# A nanobody against an FeS cluster biogenesis domain-containing protein

The starting design is a 119-residue nanobody modelled against an FeS cluster biogenesis domain-containing protein.

Target sequence: MLTLTPSASTVVKEIVDRSGAPAGAGLRIDTEDAAGTEFGVAIAPAPEERDSVVEQEGARVYLAENAAKALDDKTLDAHVAEDGRVAFDILPQRV

Starting nanobody: EVQLVESGGGLVQPGGSLTLSCAASGFISFILLMAWYRQAPGKKRELVAGINILGIIKYMDSVKGRFTISRDNAKNSVYLQMNSLRAEDTAVYYCATDLLPRLPPLSVWGQGTLVTVSS

Predicted starting complex, target first:
Amino acid sequence: MLTLTPSASTVVKEIVDRSGAPAGAGLRIDTEDAAGTEFGVAIAPAPEERDSVVEQEGARVYLAENAAKALDDKTLDAHVAEDGRVAFDILPQRV
Amino acid sequence: EVQLVESGGGLVQPGGSLTLSCAASGFISFILLMAWYRQAPGKKRELVAGINILGIIKYMDSVKGRFTISRDNAKNSVYLQMNSLRAEDTAVYYCATDLLPRLPPLSVWGQGTLVTVSS
């Protein structure tokens, strides 16, 4: 199942908090790409029926079925680049 | 469908001050970064100042202590207070933002506002 680094959890939580969405909202990730190289993101007020739910350190992520499969062995990381940009990385899980 | 509108540029004497404003409008999903860049004639575009969603602020070395970036989250706006202006600050200043409609994020740029510092 997808995991989040602590820094990614912070960024996801901030995105959801700043959206003004109701309690229970999360960042929904989907993909139409079977290889899982591009992902769409949106704020969702609740998980859809077949979504996987990842809750970690106050961050809430809802994964569409295709995204859940593509990200099953992955970790979402976020870091601040030297120019101030927030960069996201999808990394293989260790162990 | 997101638009950035810069304002506040103009002609100012050395040692003077200006405040640049940038407002984001349209469908705004999530702003990860709001930043000011500048480009003088014959020079590369360079980051002047940026503030990200985590509140981390970056300045280029030559403007530290003279320029201050700030934001108003309620208005989706970012401001650049420019003090102690010098002739080398003359440039077109661009507002830029990174948005999160997908991974990787989308970058949007304004049309630019001219700042001229001369006697």

Residues are numbered sequentially along each chain, without an antibody scheme. The nanobody covers a target helix and the neighbouring strands. CDR1 and CDR2 meet the helix around target Ile15, CDR2 also reaches target Gly84 and Val86, and CDR3 lies across target Phe39, Val41 and Phe88.

Each candidate is compared with the reference, the best design so far. Every structure, and every gain, loss or tie, is computed rather than measured.

## 1. Leu54 to His and Leu100 to Ile

Leu54 in CDR2 touches target Val11, while Leu100 in CDR3 meets target Ile15, Val41 and Phe88. The candidate ranks worse. No reliable pose emerges, and either the polar histidine or the differently branched isoleucine could be responsible.

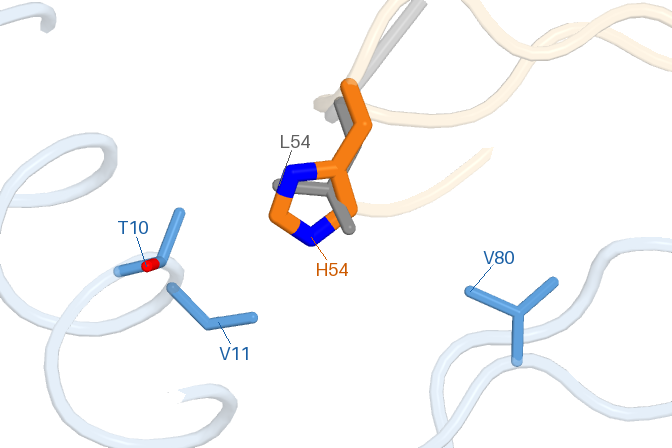
Leu54 to His overlaid on the earlier pose, with the old side chain gray, the new one orange, and target Thr10, Val11 and Val80 blue. Only one of the repeated predictions is pictured each time, with dashes for its possible hydrogen bonds; some don't hold up in repeat predictions, and the text doesn't count them.

## 2. Leu54 to Pro

Here only Leu54, the partner of target Val11, changes. The calculation disfavors proline and leaves the pose uncertain. Its shorter reach and constrained backbone may both matter.

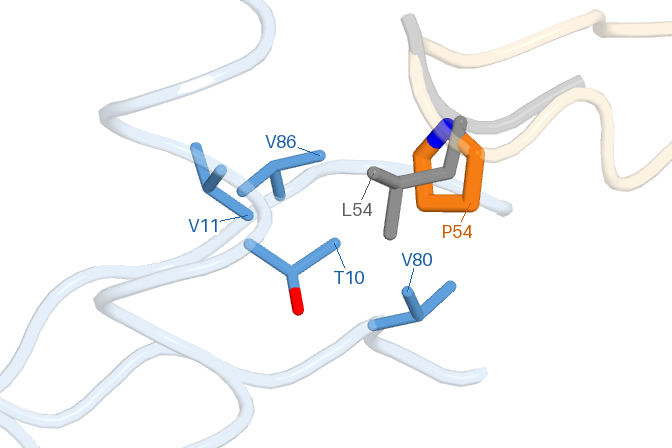
Leu54 to Pro overlaid on the earlier pose, near target Val11, Val80 and Val86.

## 3. Leu32 to Trp and Asn52 to Val

Leu32 in CDR1 contacts target Ile15 and Phe88. Asn52 in CDR2 hydrogen-bonds to the target backbone at Gly84 and touches target Val86. The pair comes out behind in the prediction, with no dependable placement. Tryptophan may crowd the site and valine's side chain cannot hydrogen-bond, but their effects are not separated.

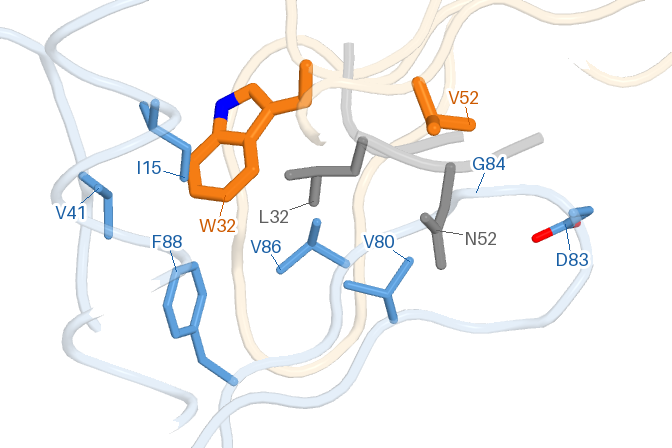
Leu32 to Trp and Asn52 to Val, with target Ile15, Gly84, Val86 and Phe88.

## 4. Pro101 to Ser

Pro101 in CDR3 only grazes target Gly40 and Val41. Serine is far superior by the score, and this candidate becomes the reference. Its backbone hydrogen-bonds to that of target Val41. Proline lacks an amide hydrogen, so replacing it probably lets the loop pair with the target strand.

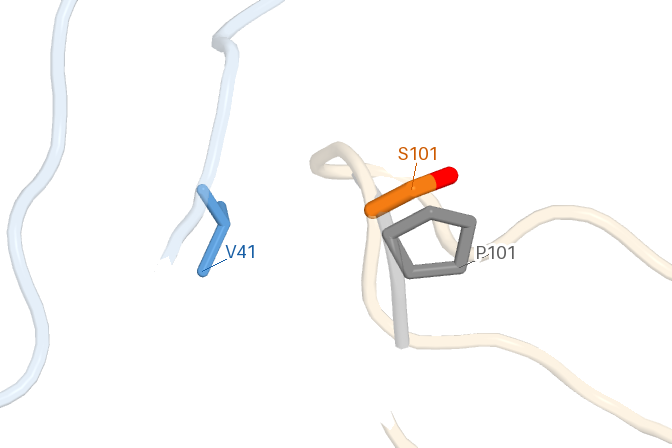
Pro101 to Ser beside target Val41.

## 5. Leu54 to Val

In the current reference, Leu54 rests against target Glu14. Valine ranks far worse. It keeps that contact and makes a backbone hydrogen bond to target Arg18, so the contacts do not explain the drop.

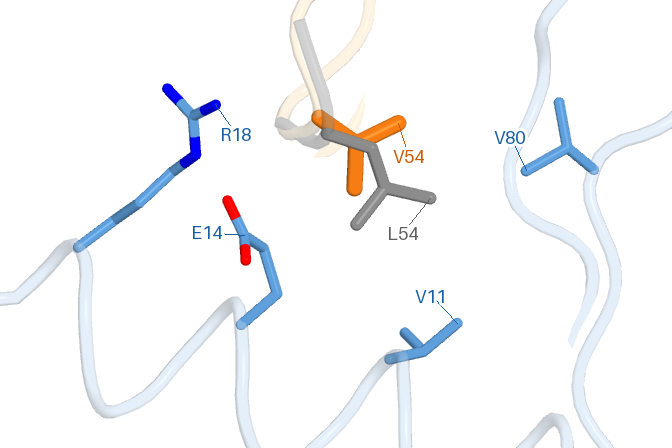
Leu54 to Val, with target Val11, Glu14 and Arg18.

## 6. Leu103 to Val

Leu103 in CDR3 shares a backbone hydrogen bond with target Phe39 and lies against target Val41 and Phe88. The replacement is strongly disfavored by the calculation, and the complex cannot be modelled with confidence. Valine is hydrophobic but may be too short to fill this space.

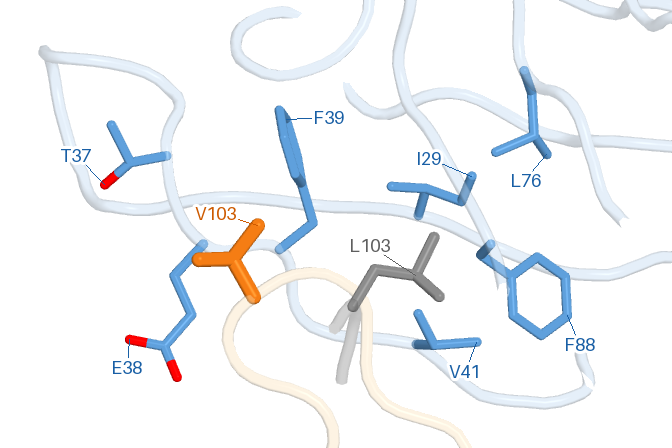
Leu103 to Val overlaid on the earlier pose, near target Phe39, Val41 and Phe88.

## 7. Asn52 to Gly

Asn52 supplies a hydrogen bond to the backbone of target Gly84. Glycine is expected to hurt. Only a faint contact with that residue remains, suggesting that the amide's bond is useful, although added loop flexibility could also contribute.

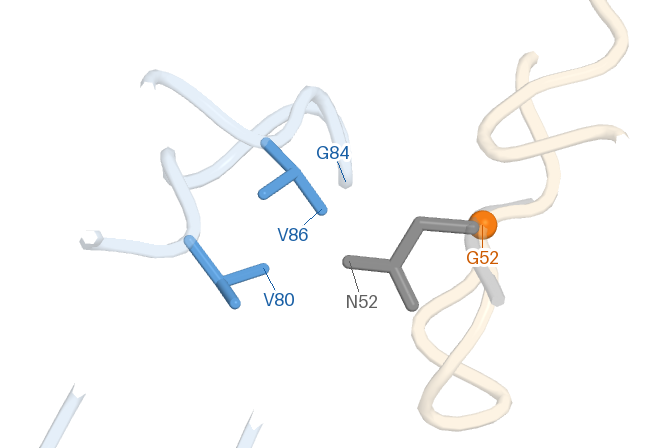
Asn52 to Gly, with target Val80, Gly84 and Val86.

## 8. Lys58 to Gln

Lys58 in CDR2 skims target Glu82, Asp83 and Gly84. The candidate is inferior by the score. Glutamine stays at the fringe, and binder Ile56 loses contact with target Val80. A positive charge plausibly suits this acidic loop better than a neutral amide.

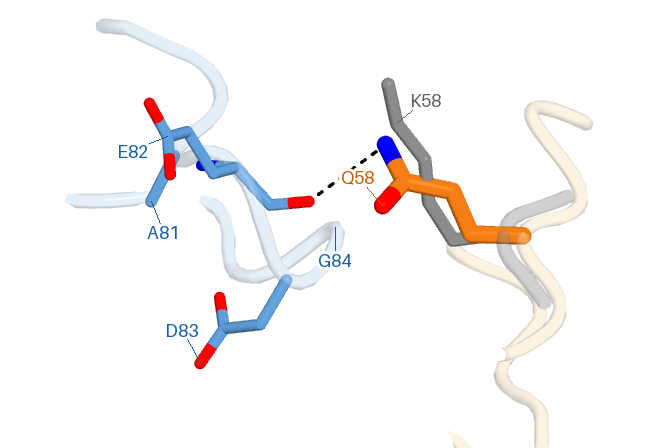
Lys58 to Gln beside target Glu82, Asp83 and Gly84.

## 9. Leu100 to Glu

Leu100 sits against target Ile15 and Val41. Glutamate comes out far behind in the prediction and yields no trustworthy pose. The likely cost is stripping water from a carboxylate among nonpolar side chains.

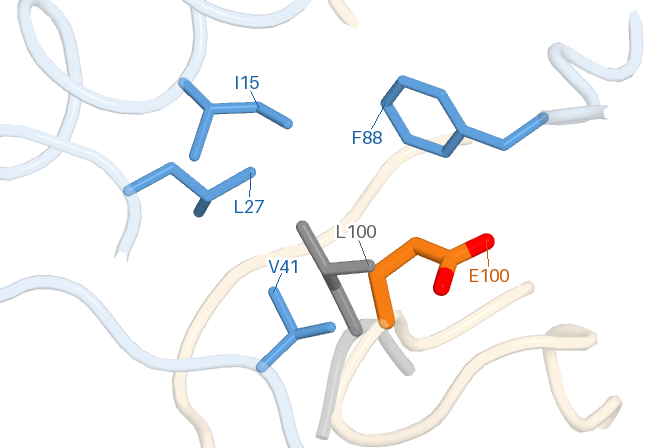
Leu100 to Glu, with target Ile15, Leu27, Val41 and Phe88.

## 10. Leu103 to Asp

The Leu103 side chain covers target Val41 and Phe88. With aspartate, the design ranks far worse. Its placement is unresolved, but a short, charged group seems poorly matched to this hydrophobic patch.

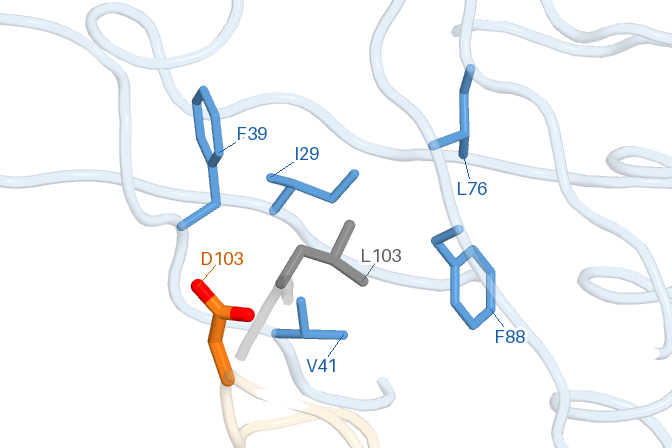
Leu103 to Asp overlaid on the earlier pose, near target Val41, Leu76 and Phe88.

## 11. Ser101 to Met

Ser101 pairs through its backbone with target Val41. Methionine ranks about level, so serine stays. The hydrogen bond persists with a very different side chain, supporting the view that this position works through its main chain.

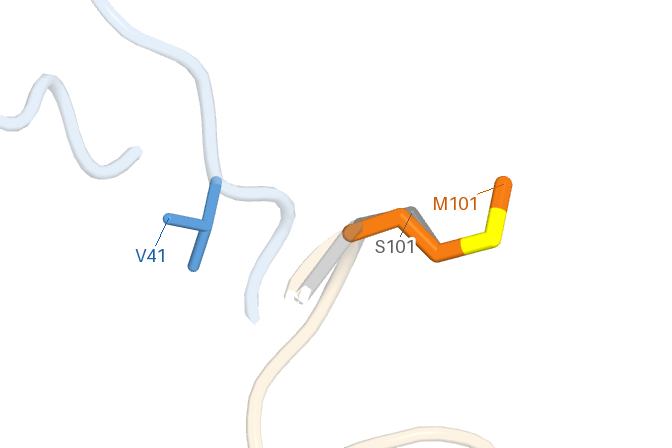
Ser101 to Met beside target Val41.

## 12. Phe30 to Ile

Phe30 in CDR1 leans on target Ile15 and Ser19. The calculation strongly favors isoleucine, which enters the reference. It keeps target Ile15 and exchanges the serine contact for target Ile43. A compact aliphatic group may fit between helix and strand better than a flat ring.

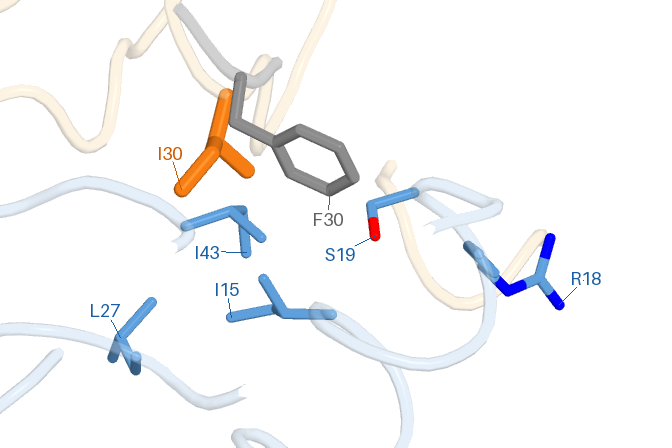
Phe30 to Ile, with target Ile15, Ser19 and Ile43.

## 13. Leu103 to Arg

Leu103 still bonds to the backbone of target Phe39 and contacts target Val41 and Phe88. Arginine is far inferior by the score, and no convincing pose results. It has ample length, so its charge is the more probable obstacle.

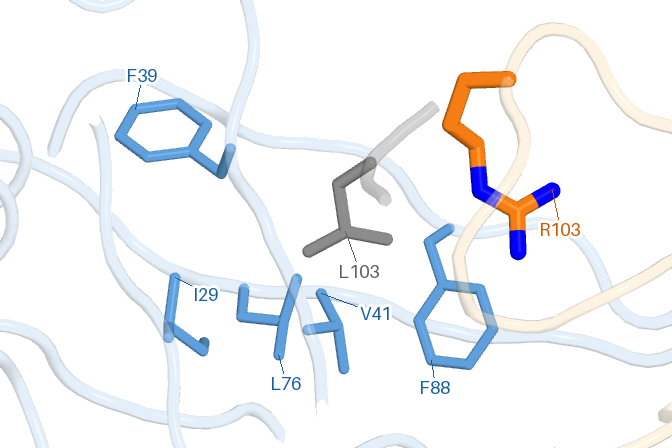
Leu103 to Arg overlaid on the earlier pose, near target Phe39, Val41 and Phe88.

## 14. Leu32 to Ile and Leu33 to Tyr

In CDR1, Leu32 touches target Phe88 and Leu33 touches target Arg85. This candidate comes out ahead in the prediction, and both replacements are carried forward. Ile32 now meets target Ile15. Tyr33 spreads over target Asp83, Gly84 and Arg85 and hydrogen-bonds to the aspartate's backbone. A broad ring with a polar tip may suit this turn, though neither replacement can be credited alone.

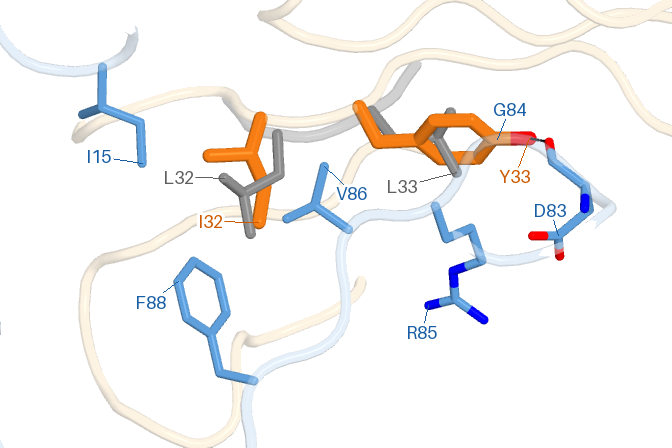
Leu32 to Ile and Leu33 to Tyr, with target Ile15, Asp83, Gly84 and Arg85.

## 15. Arg102 to Lys

Arg102 in CDR3 forms a salt bridge with target Glu38. The score is essentially unchanged, and arginine is retained. Lysine makes the same bridge, so either positive group appears adequate.

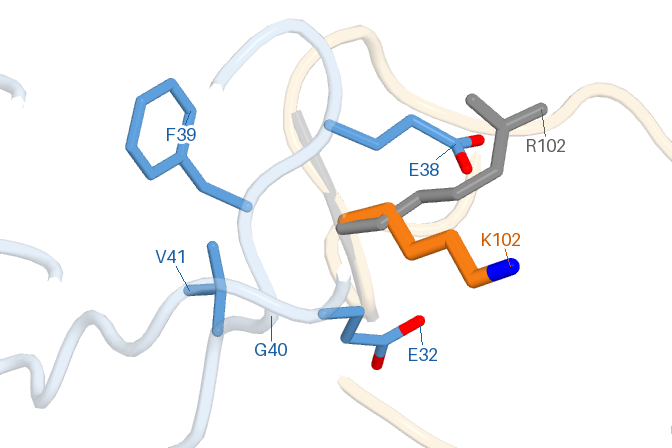
Arg102 to Lys, with target Glu32, Glu38 and Phe39.

## 16. Ile53 to Leu and Leu54 to Pro

Ile53 in CDR2 contacts target Ile15 and Arg18, bonding to the latter through its backbone. Leu54 now meets target Val11 and Glu14. Together the replacements are expected to hurt. Leu53 preserves its predecessor's contacts, whereas Pro54 trades both of its own for a backbone hydrogen bond to target Arg18. Binder Asn52 also parts from target Val86. Proline is the likelier cause, since it ranks worse by itself in candidate 2.

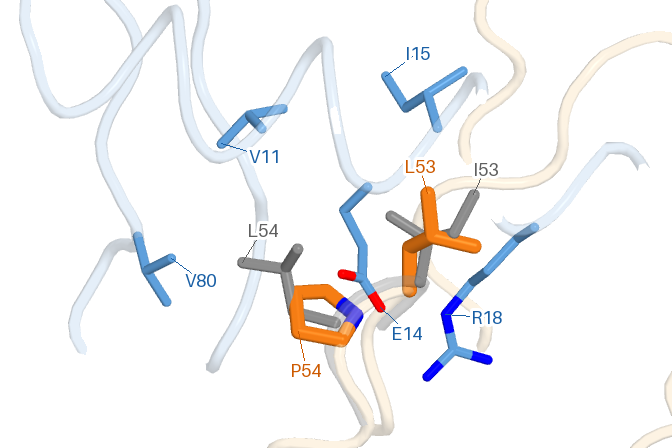
Ile53 to Leu and Leu54 to Pro, with target Val11, Glu14, Ile15 and Arg18.

## 17. Leu103 to Tyr

Leu103 engages target Phe39 by its backbone and target Val41 and Phe88 by its side chain. The prediction is close to a tie, leaving the reference unchanged. Tyrosine keeps the backbone bond, contacts target Phe39, Phe88 and Ile90, and hydrogen-bonds to the target backbone at Phe88. It gives up target Val41, and binder Pro105 loses target Phe88, so gains and losses may cancel.

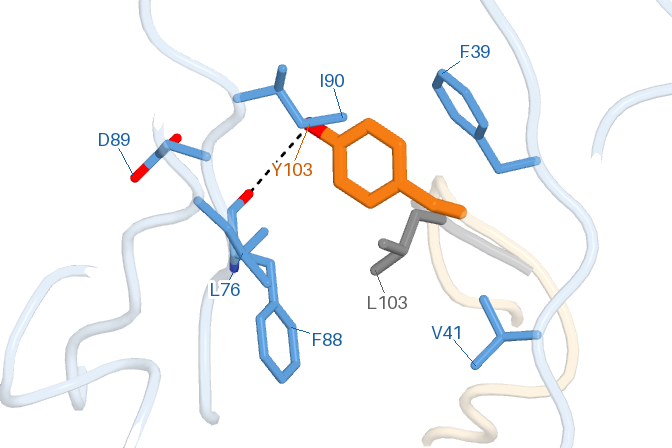
Leu103 to Tyr, with target Phe39, Val41, Phe88 and Ile90.

## 18. Leu103 to Phe and Ser107 to Lys

Leu103 occupies the patch at target Val41 and Phe88, while Ser107 in CDR3 hydrogen-bonds to target Arg85. The pair ranks about the same and is not adopted. Phe103 retains the backbone bond and contacts target Ile29, Val41, Leu76 and Phe88. Lys107 makes little contact with target Arg85, which also loses its salt bridge to binder Asp98. Broader packing may offset those polar losses, but neither effect is isolated.

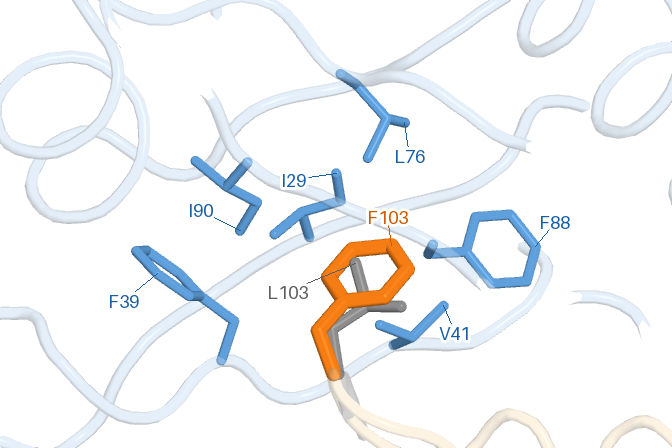
Leu103 to Phe, with target Ile29, Val41, Leu76 and Phe88.

## 19. Asn52 to Met

Asn52 bonds to the backbone of target Gly84 and rests on target Val86. Methionine is heavily disfavored by the calculation. It touches the glycine without a hydrogen bond. Although binder Ile32 gains target Phe88, binder Tyr33 loses its bond to target Asp83, and binder Leu47 and Ile56 lose target Asp83 and Val80, respectively. The longer side chain probably unsettles the fit around this turn.

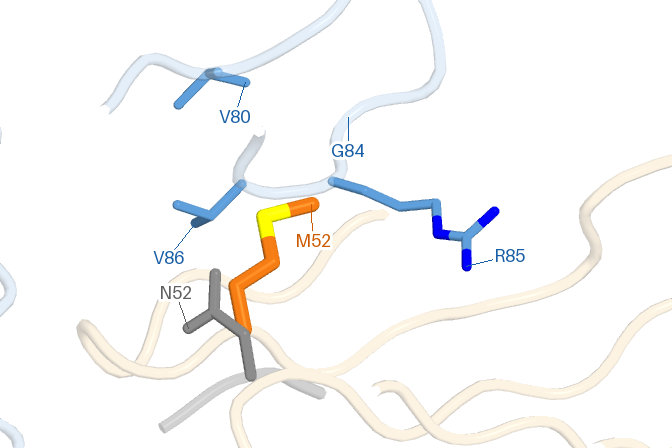
Asn52 to Met, with target Val80, Gly84, Arg85 and Val86.

## The final design

Candidate 14 is the best overall and ranks far better than the start, with a confidently predicted interface. It carries Phe30 to Ile, Leu32 to Ile, Leu33 to Tyr and Pro101 to Ser.

Final nanobody: EVQLVESGGGLVQPGGSLTLSCAASGFISIIIYMAWYRQAPGKKRELVAGINILGIIKYMDSVKGRFTISRDNAKNSVYLQMNSLRAEDTAVYYCATDLLSRLPPLSVWGQGTLVTVSS

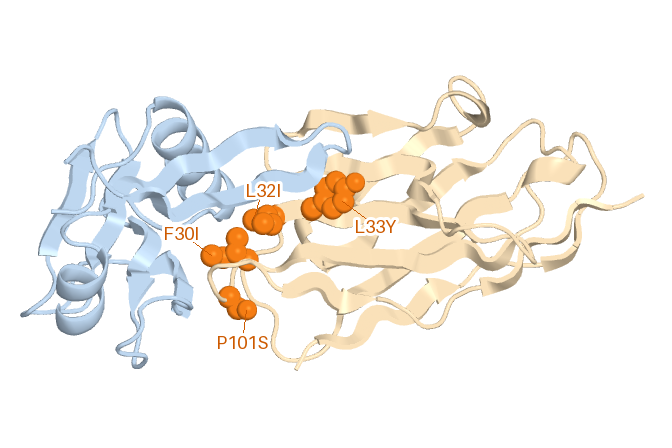
The final complex, with the target pale blue, the binder pale orange, and side chains that differ from the start as orange spheres.

## What this target wants from a binder

The predictions favor hydrophobic cover for target Ile15, Val41, Ile43 and Phe88. On the binder, that means isoleucine over phenylalanine at position 30, leucine at 100, and leucine or an aromatic ring at 103. Against the helix, leucine leads the residues tried at 54.

Around this core, they favor hydrogen bonds to the target backbone, made by the binder's main chain at 101 and 103 and by the Asn52 side chain. Tyr33 adds another and is favored together with Ile32. Serine or methionine serves at 101, and positive side chains at 58 and 102 appear to suit the acidic loops.

The calculations argue against proline at 54 or 101, valine at 54 or 103, glycine or methionine at 52, and charged side chains at the hydrophobic positions 100 and 103.